Substitutions in a minibinder against VapC

The target is the tRNA(fMet)-specific endonuclease VapC.

Target sequence: MLKFMLDTNICIFTIKNKPASVRERFNLNQGKMCISSVTLMELIYGAEKSQMPERNLAVIEGFVSRIDVLDYDAAAATHTGQIRAELARQGRPVGPFDQMIAGHARSRGLIIVTNNTREFERVGGLRTEDWS

Starting binder: SRAEKVEAEDRMAQLAKAAFWFAMFDDLDDEGEEVMRLGEIALYDEERRLEAIRRIIEILRKLAEEGYESLQEFVDELEKVLKKLEEIAAQ

Folding the sequences together gives this model.
């Protein structure tokens, strides 16, 4: 049963094995992890702009073969809209794609794994962990 | 205005994250980690924000000059953000 949604930075730390603690936690949680298709988009963007996009797309393919990629759906969009409104009252921005990832995780009752818990902790009803 | 400041800060944060992803995919690990660190300073430390952005631009410009040409787009966009935030701060 899925428990964790990884943000883009955690995916990159896992891929690079830096710090090693992130890949260690990744390996211990096989079968419990996913990413949003929004995170997949961000990874693809990074690879496509790199000097060796074919190599880096293959790296992403290998990485995502070990986890679930969840489609960003209407329930995710509903929670994202609520989060956007909630954060507007607080005045501190969260980036639009991070808002989507937060809404997706909250809509599925998943824990966000991120190195930037400070950003996501302001989202009501969202649990966070930092594996780095 | 406040809305313009928030928009510029959001754009800065997204650009710094994307530059970090790109650098890590190109095995520029030290540079990518420094961009991420400076991006966090720029996001959360208003007093140091402008200088952190300038340092990110410096790192990325040097890399673009060294052959990582796609980083020039990040440099150009971050310079627009920096100019906007400098104008707001001068008001």
């Amino acid at each position: 049963m899925l428990k964790f949604m990884l943000d883009t930075n955690i995916c990159i730390f896992t891929i690079k094995n830096k710090p090693a603690s992130v890949r260690e936690r990744f390996n211990l949680n096989q079968g419990k992890m996913c990413i949003s298709s929004v995170t997949l988009m961000e990874l693809i963007y990074g690879a496509e702009k790199s000097q060796m996009p074919e190599r880096n797309l293959a790296v992403i393919e290998g990485f995502v073969s070990r986890i679930d990629v969840l489609d960003y759906d209407a329930a995710a969009a509903t929670h994202t809209g609520q989060i956007r409104a909630e954060l507007a009252r607080q005045g501190r921005p969260v980036g639009p794609f991070d808002q989507m990832i937060a809404g997706h995780a909250r809509s599925r009752g998943l824990i966000i794994v991120t190195n930037n818990t400070r950003e996501f902790e302001r989202v009501g009803g969202l649990r966070t962990e930092d594996w780095s | 205005s406040r809305a313009e400041k928030v928009e510029a800060e959001d754009r800065m944060a997204q650009l710094a994250k994307a530059a970090f992803w790109f650098a890590m995919f190109d095995d520029l690990d030290d540079e990518g980690e420094e961009v991420m660190r400076l991006g966090e300073i720029a996001l959360y430390d208003e007093e140091r924000r402008l200088e952190a952005i300038r340092r990110i631009i410096e790192i990325l410009r040097k890399l673009a000059e060294e052959g990582y040409e796609s980083l020039q787009e990040f440099v150009d966009e971050l310079e627009k953000v920096l100019k906007k935030l400098e104008e707001i701060a001068a008001q």

All structures and outcomes here are computed rather than measured, so each statement about binding is a prediction from a modeled interface.

Problem: What do E9L and D10E do to the starting binder?

Solution: The variant is predicted to bind more tightly and becomes the working design. Binder E9 has no steady contact, whereas L9 rests against target P93. D10 only grazes that proline, but the longer E10 lies against target P93 and V94 and hydrogen-bonds to the V94 backbone. Better coverage of this loop probably helps, though neither substitution is tested alone.

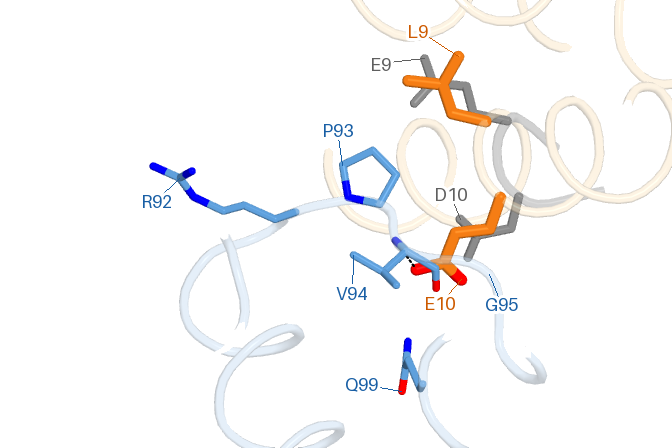
D10E and E9L beside target P93, V94 and Q99, with old side chains gray, new ones orange and target residues blue. Here and below, any dashes link polar atoms that lie close in one sampled model; the text goes by what most predictions agree on, which may be fewer bonds.

Problem: How does W21I fare?

Solution: It is favored by the calculation and carried forward. Isoleucine gives up the tryptophan's hydrogen bond to target N9, keeps contact with target T8 and E42, and adds target I12. Nearby on the first helix, binder K17 trades its salt bridge with target E119 for one with E42. A compact hydrophobic residue may fit better and leave room for that pairing.

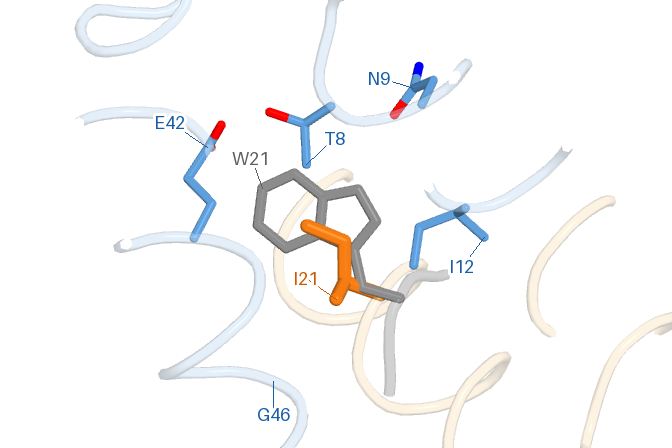
W21I among target T8, N9, I12 and E42.

Problem: What follows from F22R with Y68T?

Solution: Predicted binding is about the same, so the working design stands. Binder R22 keeps the phenylalanine's contact with target K49 but loses S50, and T68, in a loop, only brushes target Q51, where tyrosine packs. Neither aromatic ring appears essential.

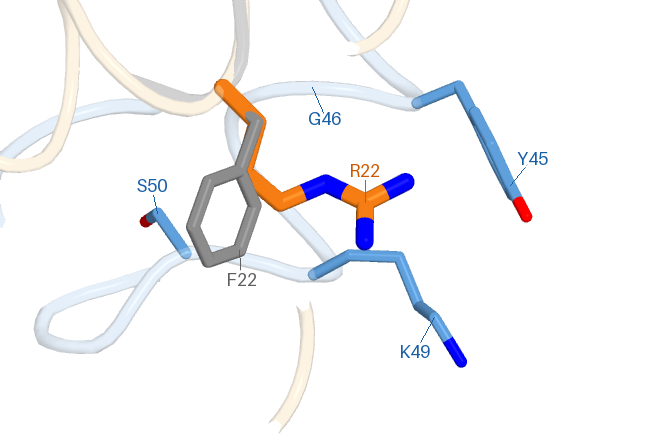
F22R near target K49 and S50.

Problem: Does F25M change anything?

Solution: It is predicted to be tolerated, without gain, and is not kept. Methionine loses target I12 but occupies the same site among target L43, G46, A47, N56 and I60, preserving the backbone hydrogen bonds to target R55 and N56. A flexible hydrophobic chain can apparently replace the ring.

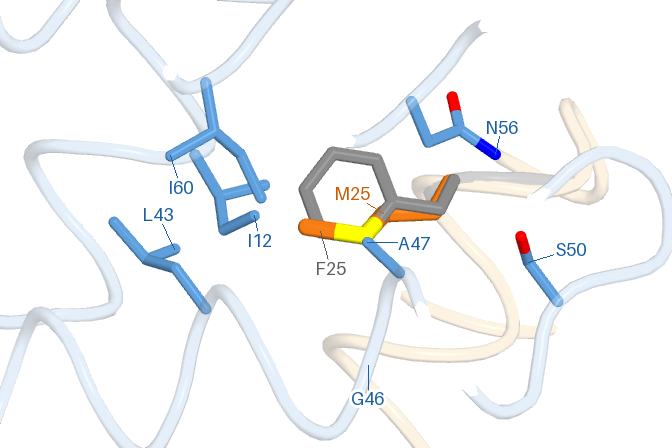
F25M among target I12, L43, N56 and I60.

Problem: What happens with M24L and F25W?

Solution: The pair is predicted to destabilize the complex and is dropped. Binder L24 packs against target I12 and F13 instead of I12 and K16. W25 reaches target V59 and hydrogen-bonds to the backbone of target L43, but loses the backbone bonds to target R55 and N56. Binder D27 also loses its salt bridge with R55. The larger ring may displace the end of the first helix, although M24L could contribute.

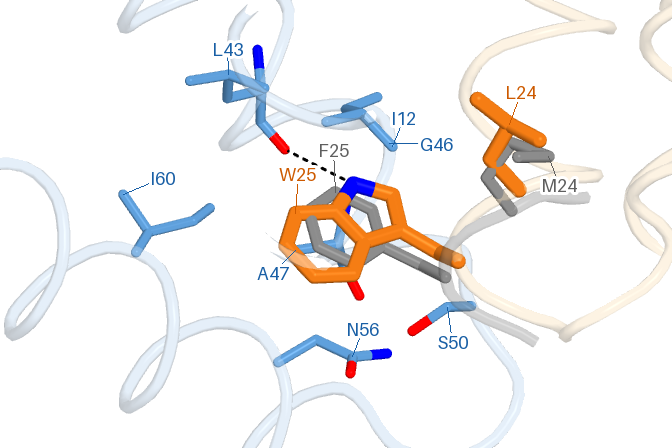
F25W and M24L with target I12, L43, N56 and I60.

Problem: How do L43M and E69P compare with the working design?

Solution: The calculation is indifferent, and neither is retained. Binder M43, on the second helix, touches target P93 as leucine does. Position 69 has no steady contact either way, and neighboring binder S70 lets go of target K49 at no evident cost.

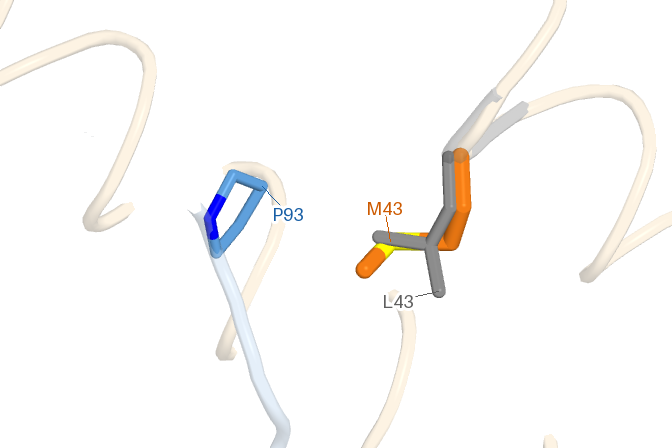
Binder L43M beside target P93.

Problem: What is the effect of Q14I, F20M and F22H together?

Solution: Predicted binding holds level, and the working design is unchanged. Binder I14 stays against target P96 and F97. M20 gives up the ring's packing against target N9, I12 and F13, while H22 loses target S50 but hydrogen-bonds to the backbone of target K49. Gains and losses may cancel, or each may be small.

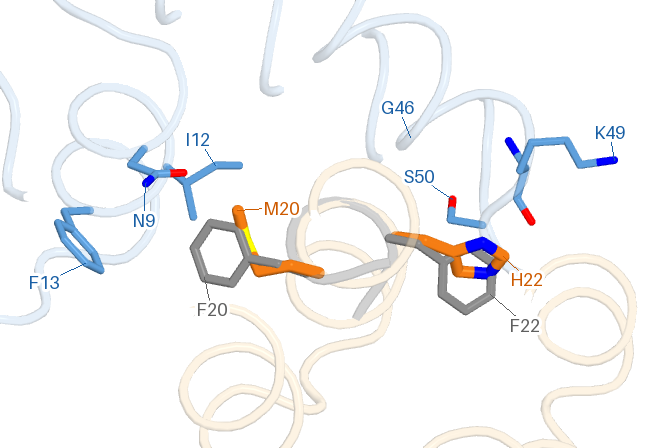
F22H and F20M near target N9, I12, F13 and K49.

Problem: How does a variant with Q14L, F22I and E79K fare?

Solution: It is predicted to stabilize the complex, and all three substitutions join the working design. Binder L14 meets target P96 and F97 as glutamine does, but plausibly suits these nonpolar rings better. I22 lies against target G46 and K49 instead of K49 and S50, and binder E73 gains a hydrogen bond to target Y45. Position 79 has no steady contact before or after. No single substitution can take the credit.

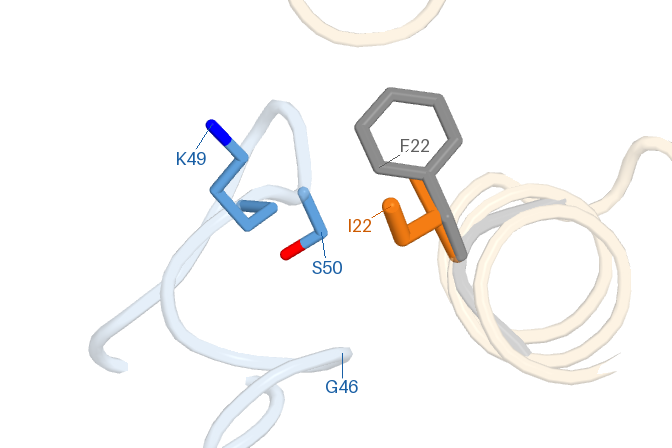
F22I beside target G46, K49 and S50.

Problem: What do V6I, M24F and V35I do?

Solution: They are predicted to be tolerated but bring no advantage, and are left behind. Binder I6 keeps target G91 and P93, F24 keeps target I12 and K16 while losing F13, and position 35 still has no steady contact. The added bulk finds no new partners.

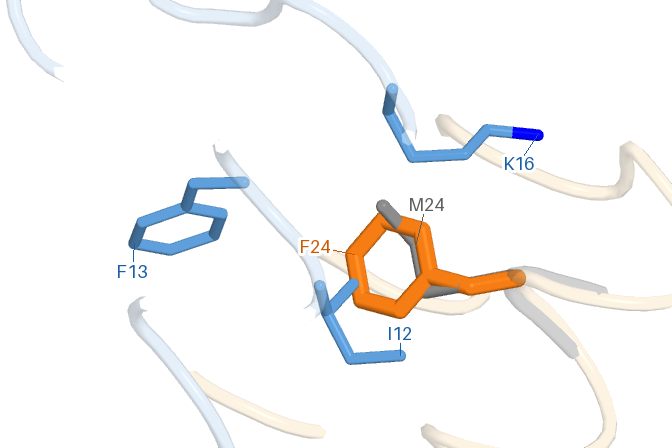
M24F with target I12, F13 and K16.

Problem: What about I22L, M36S and E40M?

Solution: The calculation neither favors nor disfavors them, so the working design stays. Binder L22 shifts from target G46 to S50 while holding K49. Position 36 still only skims target N9, and position 40 still meets target N116, so little changes at these sites.

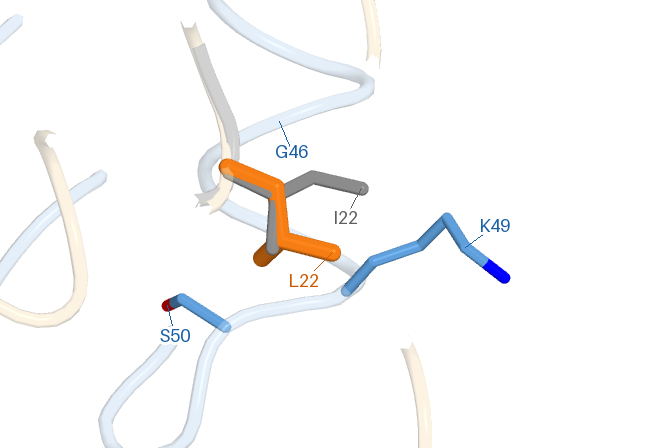
I22L near target G46, K49 and S50.

Problem: What does D26Q do?

Solution: The variant is predicted to bind far more weakly and is discarded. Binder D26, at the end of the first helix, nestles against target S50 and Q51 and hydrogen-bonds to the Q51 backbone. Q26 makes no steady contact, and the distant binder R2 and E10 lose backbone bonds to target R89 and V94. The longer side chain may not fit this loop, unsettling the binder's overall placement.

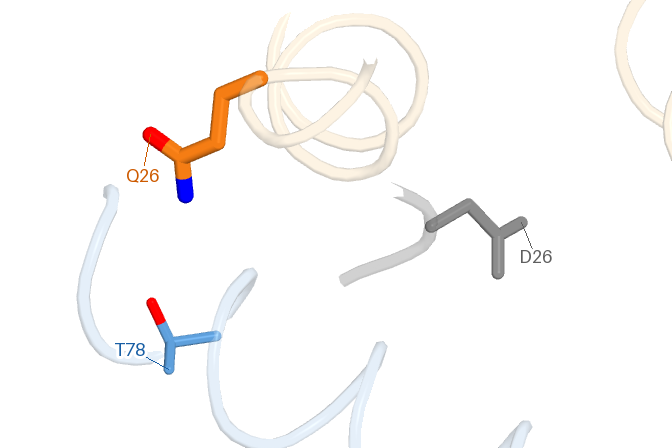
D26Q with target T78, the old binder overlaid on the new pose.

Problem: How do F20V, D29L and S70Y fare together?

Solution: They are disfavored by the calculation and not kept. Binder V20 loses the contacts with target N9, I12 and F13. L29 touches target K16 and K18 but cannot form the aspartate's salt bridges, and Y70 leaves target K49 for Q51. Binder D27 also loses its bridge to target R55. Since the earlier F20M variant sheds similar packing without a net penalty, lost charge pairing is a plausible cause, though it is not isolated.

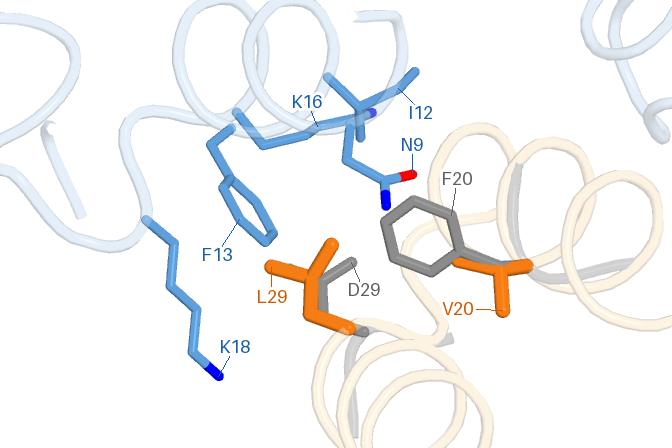
D29L and F20V near target I12, F13, K16 and K18.

Problem: What comes of R2E, A13M and R37K?

Solution: The set is predicted to be neutral and is not adopted. Binder E2 loses the arginine's hydrogen bonds to the backbone of target R89 and Q90. M13 settles against target G95, which alanine hardly reaches, and position 37 has no steady contact either way. The R2 bonds seem dispensable or compensated.

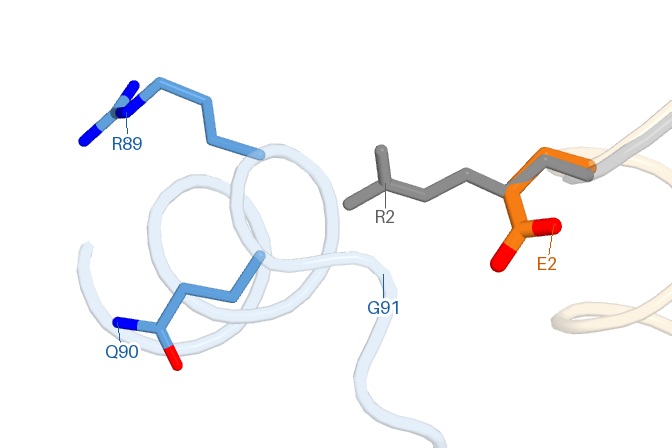
R2E beside target R89, Q90 and G91.

Problem: What is the result of E10D, D26L and Y68F?

Solution: This combination is predicted to be damaging, and the working design stands. Binder D10 keeps its bond to the target V94 backbone but loses packing against target P93 and V94 and a hydrogen bond to target Q99. L26 still touches target S50 and Q51, but its side chain cannot hydrogen-bond. F68 stays against target Q51. Either of the first two substitutions could explain the decline.

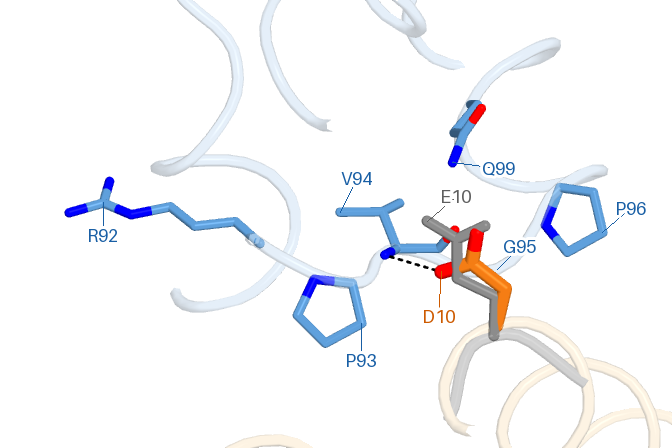
E10D with target P93, V94 and Q99.

Problem: How does D26N fare?

Solution: It is predicted to be tolerated, with no gain, and is not carried forward. Asparagine preserves both the packing against target S50 and Q51 and the bond to the Q51 backbone. Taken with the glutamine and leucine variants, this suggests that short length and a hydrogen-bond acceptor matter more here than charge.

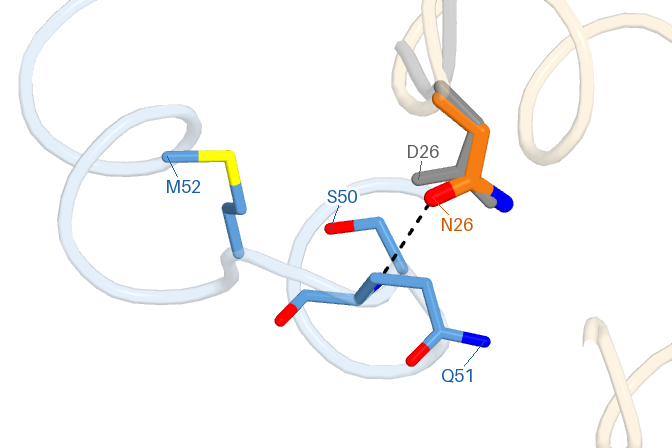
D26N beside target S50, Q51 and M52.

Problem: What do I22V and E40P change?

Solution: Predicted binding is about the same, and neither is kept. Binder V22 retains target G46 and K49, while P40 largely withdraws from target N116. Binder E10, Y44 and E73 lose hydrogen bonds to the target, and the contacts do not explain why this costs so little.

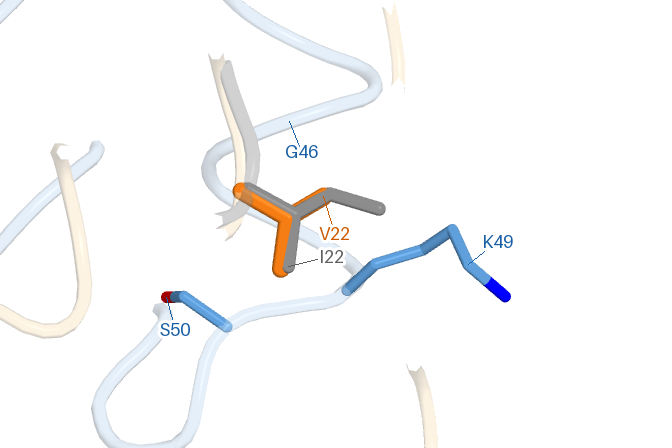
I22V near target G46, K49 and S50.

Problem: What does E40Q do?

Solution: The calculation shows no preference, so the working design keeps glutamate. Glutamine rests against target N116 in the same way, which suggests that this contact needs no charge.

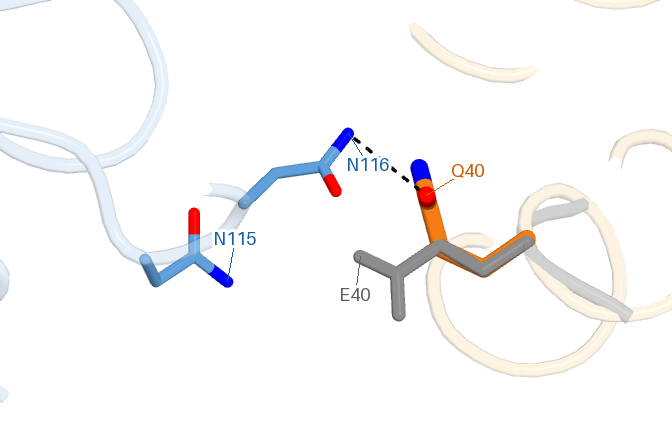
E40Q beside target N115 and N116.

The best design carries E9L, D10E, Q14L, W21I, F22I and E79K, and is predicted to bind far more tightly than the starting binder.

Its sequence: SRAEKVEALERMALLAKAAFIIAMFDDLDDEGEEVMRLGEIALYDEERRLEAIRRIIEILRKLAEEGYESLQEFVDELKKVLKKLEEIAAQ

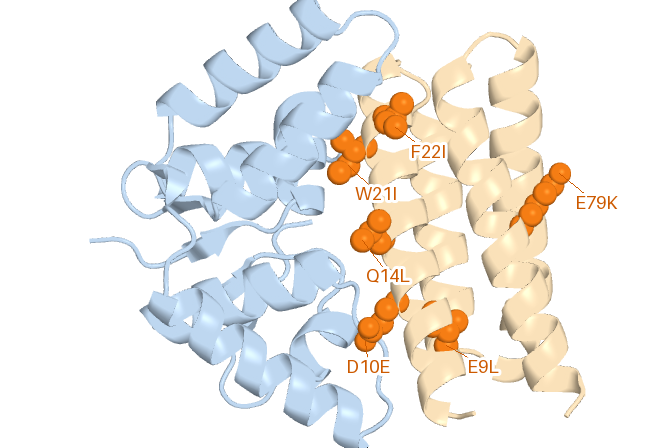
The whole final complex, with the target pale blue, the binder pale orange and side chains that differ from the start as orange spheres.

The predictions favor a binder whose first helix carries most of the interface. At one end, binder L9 and E10 cover the target loop around P93 and V94, and a nonpolar residue at 14 meets target P96 and F97. Farther along, isoleucine is preferred to tryptophan at binder position 21, and phenylalanine or methionine at 25 fills the site by target A47 and I60. Binder position 26 appears to need a short acceptor, aspartate or asparagine, for the backbone of target Q51. Beyond it, acidic binder residues D27, D29, D30 and E33 pair with the basic patch of target K16, K18 and R55.

Binder positions 22 and 40 accept varied side chains. The calculation argues most strongly against glutamine at 26. With less certainty, because these substitutions come in combinations, it also disfavors leucine at 26, tryptophan at 25, shortening E10 and replacing the acid at 29 with a hydrophobic residue.